# Side-chain recognition between a minibinder and a sea star fatty acid-binding protein

The target was an intestinal-like fatty acid-binding protein from sea stars (Asteroidea). Its site combined nonpolar side chains from helices and strands with charged groups on nearby strands and loops.

Target sequence: MPANFSGKWVSGASEGWDKFLGKFGVPVEKFPADIVVTEEIAQSGDAINIKTSNNKDDKVKQVTINVGQNFKDTIGGGKELEFTTAWQGDKLVMTGIDGKGSVTRELSGGNMLVTFTHEGVVAKSTYNKA

Starting sequence of the 86-residue minibinder: MSEEEVFEELEERVRDAREVVRMLASAGLFTEEVAEEFERALDFLEFLISQRPSESVLEEEIAKQREEEMRIFRQIREILRKVRRR

In silico complex, binder last:
Amino acid sequence: MPANFSGKWVSGASEGWDKFLGKFGVPVEKFPADIVVTEEIAQSGDAINIKTSNNKDDKVKQVTINVGQNFKDTIGGGKELEFTTAWQGDKLVMTGIDGKGSVTRELSGGNMLVTFTHEGVVAKSTYNKA
Amino acid sequence: MSEEEVFEELEERVRDAREVVRMLASAGLFTEEVAEEFERALDFLEFLISQRPSESVLEEEIAKQREEEMRIFRQIREILRKVRRR
Repeated sequence: MPANFSGKWVSGASEGWDKFLGKFGVPVEKFPADIVVTEEIAQSGDAINIKTSNNKDDKVKQVTINVGQNFKDTIGGGKELEFTTAWQGDKLVMTGIDGKGSVTRELSGGNMLVTFTHEGVVAKSTYNKA
Repeated sequence: MSEEEVFEELEERVRDAREVVRMLASAGLFTEEVAEEFERALDFLEFLISQRPSESVLEEEIAKQREEEMRIFRQIREILRKVRRR
């Protein structure tokens, strides 16, 4: 019953980033308006492998999320985030360990909607299948 | 709000900003270089706040920063002004 996110996804429409960044003191003008993020996802049941890249550098990050287990995302410079992970119906819900932030993924109309929240403030990115 | 409560709020604001920066880096929306720049600024603020400086010292040190690049410096200053005792 859970969604299958397998495919190549390229970021398109987004919303809410100006309020999201402004709330937390991150300059909106530093958010690259022309950034394009590509996610190549290979999912087998609860195991989800994601290769992420963008058009602003040459780095490719590859992680595996095992839904139901905590996911520790390493983000360069020895920095990391940790999430609990669970299915909520068709949604993959990743919640920060401190309960403040979350990243969710869901399929909608042939696209993948990725929603970011922190302390009730929301931003969304729509990914189109390549 | 007591003086200690103000510093605890400032510490929480820095923690929130750090988490948001890391979420953006995790999602590929910030390059590693951009994320590291913000992390350094947040490290500076965290250290400064940990010293429990006087309001004048805090304002002086924050004013030295390039405010157009880090809106959290403005938020810190505004919080301090709103809860300030003369």

The binder's first helix and the following loop supplied most of the starting interface, while its fourth helix met the target loop around Gly25. All structures and all changes in binding were computational predictions, unconfirmed by experiment. Each variant was compared with its parent, the best design up to that point.

## 1. E19A/L24K/R71M

E19A/L24K/R71M was predicted to be severely damaging. In the parent, Glu19 hydrogen-bonded to target His118, Leu24 lay against target Trp17, and Arg71 paired with target Glu29. The variant could not be placed reliably on the target. A lysine charge in nonpolar surroundings was a plausible cause, but was not tested alone.

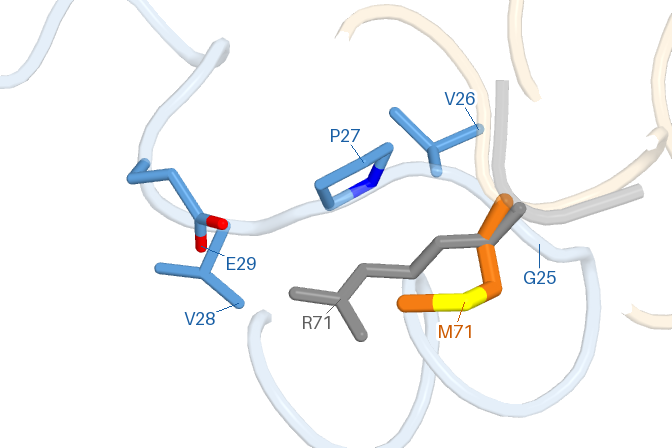
R71M is shown near target Gly25, Pro27 and Glu29, with the old side chain gray, the new one orange and the target blue. Throughout, dashed lines are the polar contacts of just the one model drawn; the text follows the consensus of the predictions, so the two can differ.

## 2. F30A/E68I/E69A

The combination F30A/E68I/E69A was predicted to be tolerated, without benefit, and the parent stayed. Ala30 still touched target Phe31 but no longer reached Val26, Ile68 remained peripheral, and Ala69 lost target Lys30. New contacts from the first helix to target Val26 and Leu21 may have compensated.

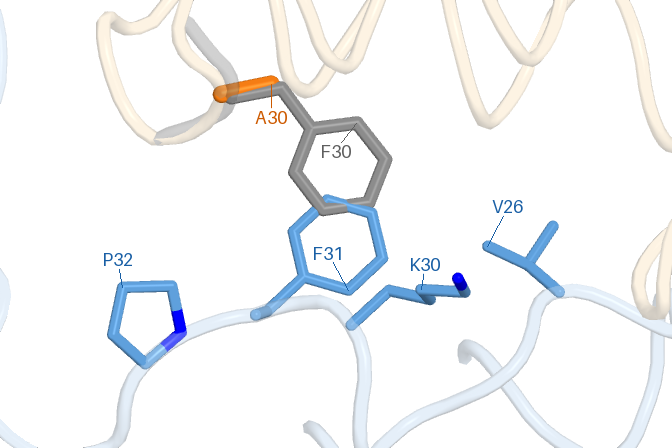
F30A is shown beside target Val26, Lys30 and Phe31.

## 3. M23Y

On its own, M23Y was predicted to be highly damaging. Methionine had contacted target Leu81 and Phe116. Tyrosine kept Leu81 and reached target Phe83 and Gly101, but lost Phe116. Despite a new hydrogen bond to the Gly101 backbone, a rigid ring apparently suited this pocket less well than a flexible, nonpolar chain.

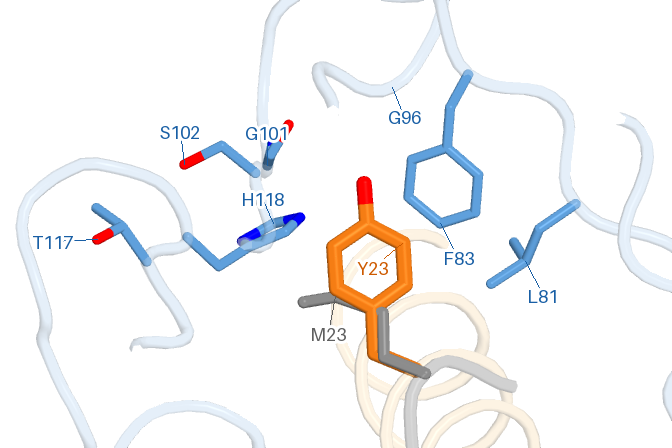
M23Y is shown among target Leu81, Phe83 and Gly101.

## 4. R71Y

R71Y was predicted to be neutral and was not retained. Tyrosine preserved the packing against target Gly25 and Pro27, while the salt bridge to target Glu29 and a backbone hydrogen bond to Gly25 disappeared. Neither polar interaction therefore seemed essential.

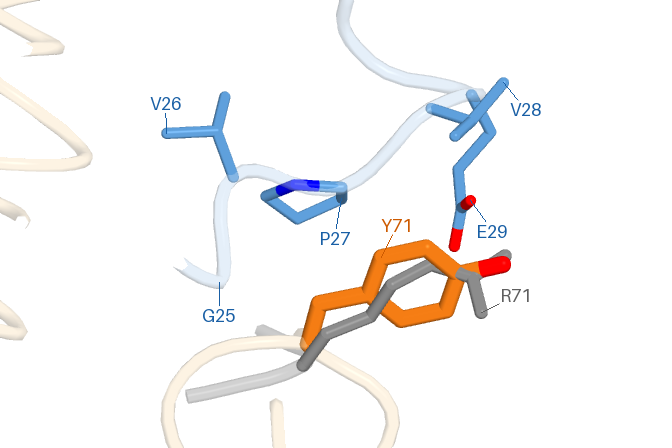
R71Y is shown alongside target Gly25, Pro27 and Glu29.

## 5. V21M/R22K/I72R

A damaging effect was predicted for V21M/R22K/I72R. Met21 found no lasting partner, and Lys22 preserved arginine's packing with target Ile75, Lys79 and Leu81. Arg72 touched target Pro27 but lacked isoleucine's backbone hydrogen bond to Gly25. The cost could not be assigned to one mutation.

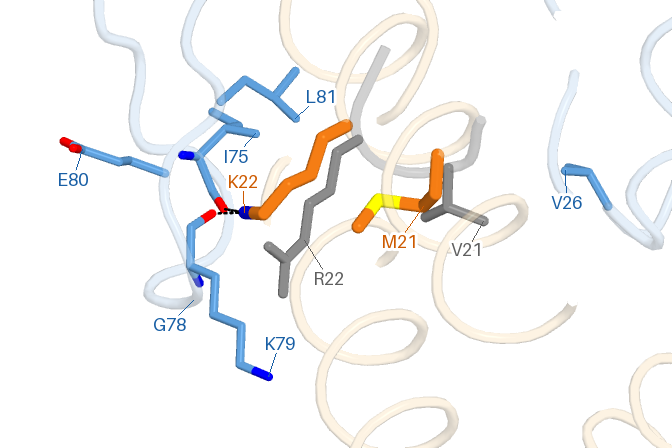
R22K and V21M are shown with target Val26, Ile75, Lys79 and Leu81.

## 6. M23H/L29I/F30V

M23H/L29I/F30V was predicted to be strongly damaging. Like tyrosine, His23 reached target Phe83 and Gly101 at the expense of Phe116, again suggesting a poor fit for a ring. Ile29 exchanged target Val37 for Phe116, and Val30 only grazed the target, so these changes may also have contributed.

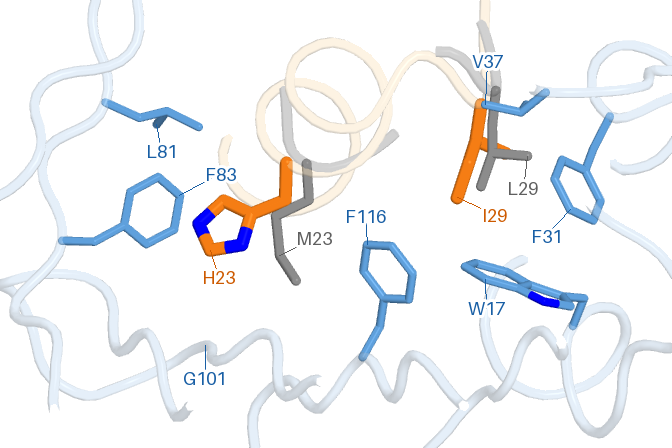
M23H and L29I are shown among target Trp17, Phe31, Leu81 and Phe116.

## 7. S26K/E39W/Q75W

Together, S26K/E39W/Q75W were predicted to be very damaging. Lys26 replaced serine's hydrogen bond to target Asp73 with a salt bridge and lost the backbone bond to target Lys61. Trp39 met target Ile75 instead of Lys79, and Trp75 traded hydrogen bonds to the target backbone for packing against its Phe24 and Gly25. The combined bulk may have displaced the first helix, whose contacts also shifted.

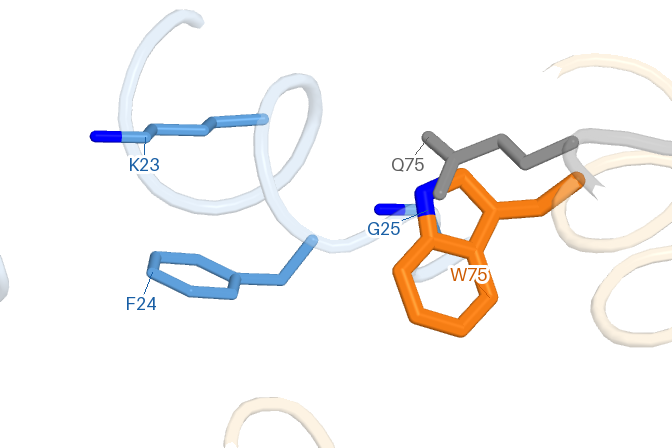
Q75W is shown near target Lys23, Phe24 and Gly25, with the old binder superimposed on the new pose.

## 8. E19N/E39W/E69R

E19N/E39W/E69R was predicted to be severely damaging. It removed three glutamates that had touched target His118, Lys79 and Lys30, respectively. Losing negative charge near two lysines, and adding arginine beside one, may have been unfavorable, but no dependable model of the complex emerged to support this.

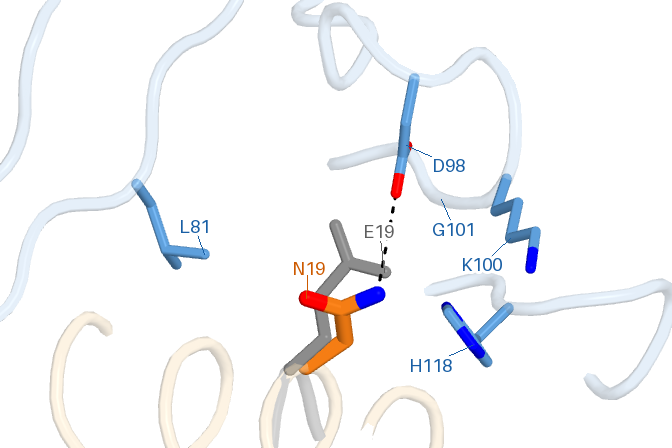
E19N is shown with target Asp98, Lys100 and His118.

## 9. D16N/G28M/R71P

D16N/G28M/R71P was predicted to be advantageous and became the parent. Met28 kept glycine's backbone hydrogen bond to target Asn54 and added packing against target Thr52, Ser53, Lys59 and Lys61. Asn16 replaced a salt bridge to target Lys100 with hydrogen bonds to Lys100 and Glu119, while Pro71 stayed against target Gly25 and Pro27. The surface newly covered by methionine offered a likely explanation, although that mutation was not isolated.

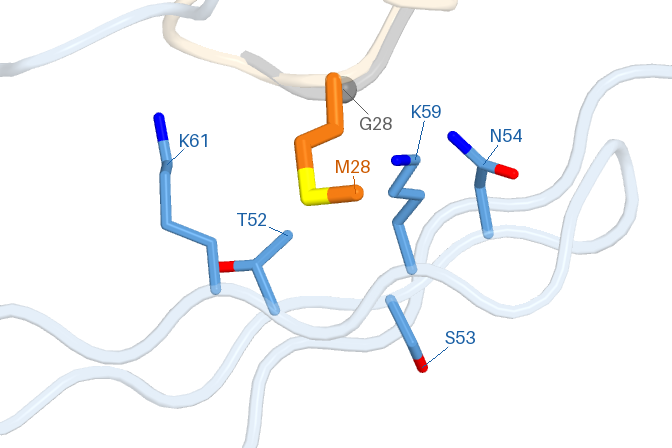
G28M is shown beside target Thr52, Asn54, Lys59 and Lys61.

## 10. E19Q/P71I/I72T

Little change was predicted for E19Q/P71I/I72T, so the parent was kept. Gln19 remained against target His118 without its predecessor's hydrogen bond or its negative charge near target Asp98. Ile71 retained target Pro27, and Thr72 hydrogen-bonded to the target Gly25 backbone. Small gains and losses may have balanced.

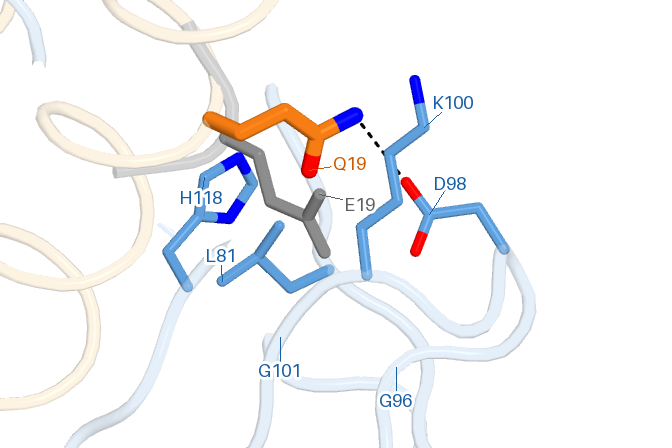
E19Q is shown near target Asp98 and His118.

## 11. V6L/E19R/I72L

The variant V6L/E19R/I72L was predicted to be advantageous, and all three mutations were carried forward. Arg19 turned a like-charge encounter with target Asp98 into a salt bridge and still lay against target His118. Leu72 preserved the contacts with target Gly25, and position 6 remained outside the interface. Charge complementarity was a reasonable explanation, but the leucines could also have mattered.

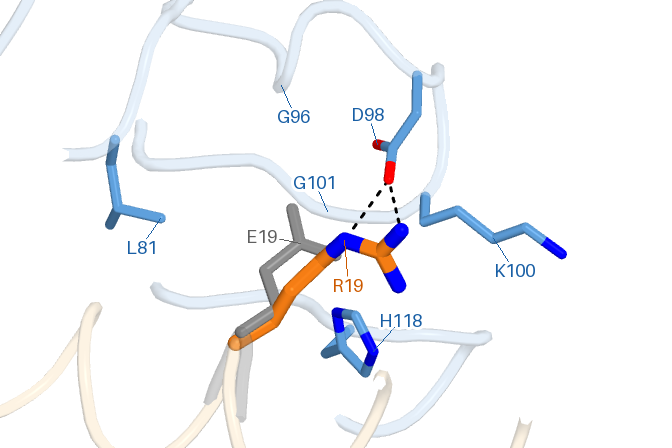
E19R is shown with target Asp98, Lys100 and His118.

## 12. F38L

The single mutation F38L was predicted to be advantageous and joined the parent. Phenylalanine had touched target Val26, Pro27 and Lys30. Leucine touched only Pro27, while binder Val34 gained contact with Lys30. The smaller side chain may have let the second helix settle more comfortably against the target.

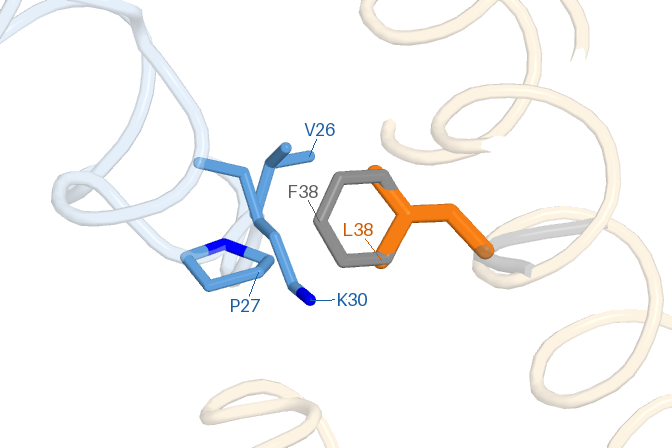
F38L is shown beside target Val26, Pro27 and Lys30.

## 13. N16D/M28R/Q75F

N16D/M28R/Q75F was predicted to be damaging. Asp16 brought negative charge close to target Glu119. Arg28 formed a salt bridge with target Asp57 but lost packing against target Ser53 and Lys59, and Phe75 exchanged a hydrogen bond to the target Gly22 backbone for nonpolar contacts. The new interactions apparently failed to offset the costs.

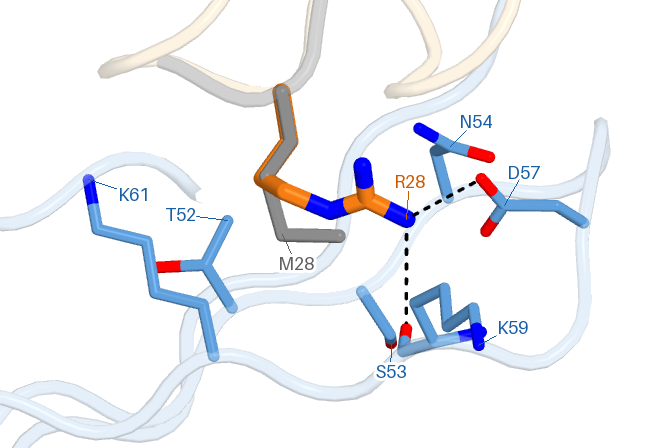
M28R is shown among target Thr52, Asn54, Asp57 and Lys59.

## 14. M23Y/M28S/L72T

A strongly damaging effect was predicted for M23Y/M28S/L72T. Ser28 gave up methionine's packing and the backbone bond to target Asn54, whereas Thr72 stayed bonded to target Gly25. Tyr23 kept target Phe116 this time, so losing that contact may not be the only drawback of a ring. Both Tyr23 and Ser28 were plausible contributors.

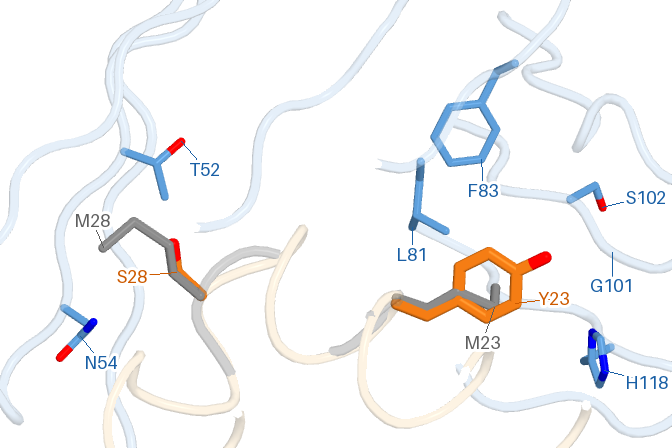
M23Y and M28S are shown with target Thr52, Asn54, Leu81 and Phe83.

## 15. E3D/N16D/R19E

E3D/N16D/R19E was predicted to be tolerated but was not adopted. Position 3 made no lasting target contact. Glu19 again faced target Asp98 with a like charge, while Asp16 recovered its salt bridge to target Lys100. Either these effects offset each other, or the Arg19 salt bridge mattered less than variant 11 had suggested.

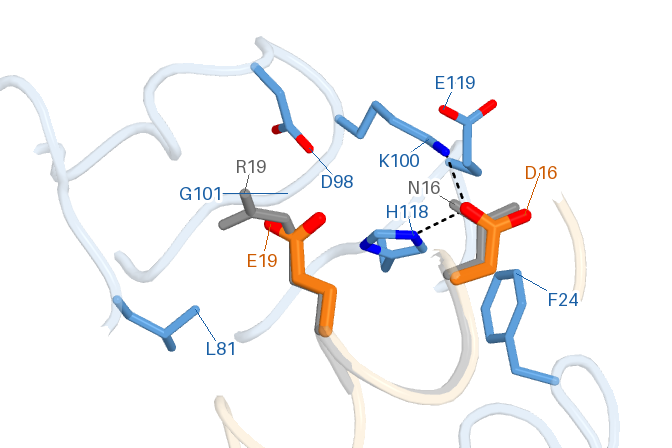
N16D and R19E are shown near target Asp98, Lys100, His118 and Glu119.

## 16. F30N

By itself, F30N was predicted to be damaging. Phenylalanine had rested against target Val26 and Lys30, whereas asparagine met target Ile35, and binder Met28 lost target Thr52 and Ser53. Since alanine had been tolerated in variant 2, albeit in another background, rearrangement of the loop around a polar residue seemed a likelier cause than lost bulk alone.

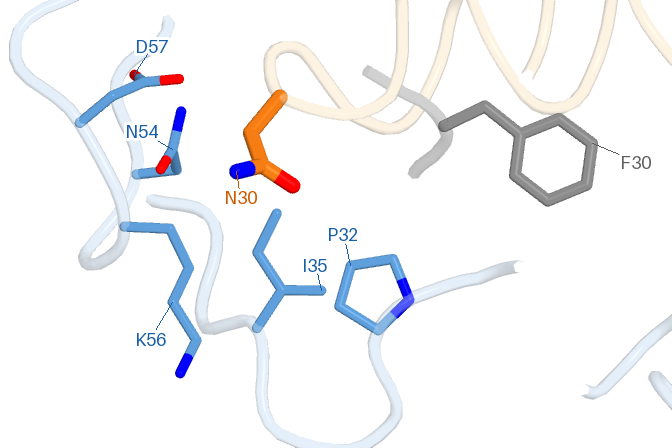
F30N is shown near target Pro32, Ile35 and Asn54, with the old binder superimposed on the new pose.

## 17. R22Y/T31E/P71I

R22Y/T31E/P71I was predicted to be highly damaging. Tyr22 kept arginine's packing partners, Glu31 lay against target Lys56, and Ile71 made a backbone bond to target Gly25. These local contacts did not explain the result. Indirect effects may have, since binder Met23, Ala25 and Ser26 lost contacts with target Leu81, Ile75 and Asp73, respectively.

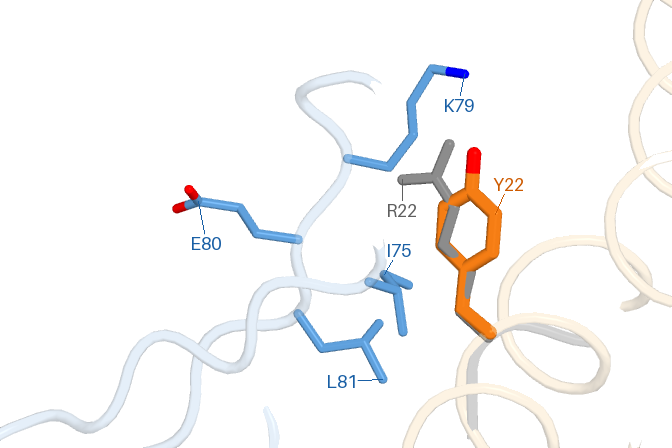
R22Y is shown beside target Ile75, Lys79 and Leu81.

## 18. E12D

E12D was predicted to be neutral, leaving the parent in place. The shorter aspartate preserved the salt bridge to target Lys100, whose flexible side chain could presumably accommodate either acid.

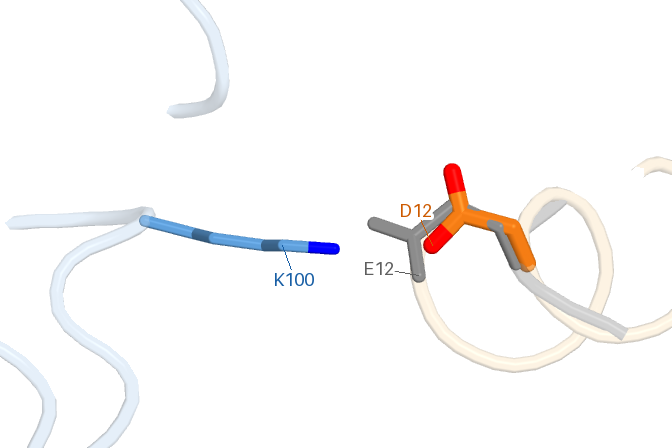
E12D is shown with target Lys100.

## The final design and the target's preferences

Variant 12 was the best design overall and was predicted to be far better than the start, with a confidently modelled interface. It carried V6L/D16N/E19R/G28M/F38L/R71P/I72L.

Final sequence: MSEEELFEELEERVRNARRVVRMLASAMLFTEEVAEELERALDFLEFLISQRPSESVLEEEIAKQREEEMPLFRQIREILRKVRRR

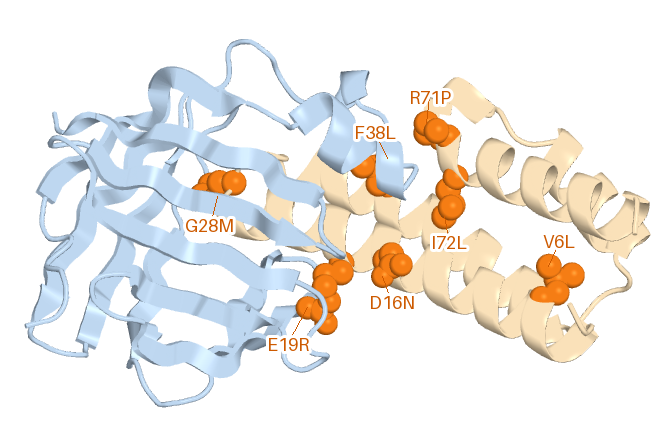
The final complex is shown with the target pale blue, the binder pale orange and side chains that differ from the start as orange spheres.

The predictions favored a nonpolar center in which binder Val20, Met23, Leu24 and Leu29 met target Trp17, Phe20, Phe24, Phe31 and Phe116. Flexible methionine was preferred at binder position 23 and probably at 28, with a nonpolar residue at 30 and leucine over phenylalanine at 38.

Around that center, the favored binder placed an acid of either length at 12 near target Lys100, Arg22 along target Ile75 and Leu81, and a small hydrogen-bonding serine at 26 beside target Asp73. Binder positions 16 and 19 accepted more than one charge arrangement, and position 71 accepted varied side chains that packed against target Pro27.

The predictions argued most directly against tyrosine at binder position 23 and asparagine at 30. Histidine at 23, lysine at 24 or 26, serine or arginine at 28, tryptophan at 39, and aromatic residues at 22 or 75 were also suspect, although each appeared only alongside other mutations.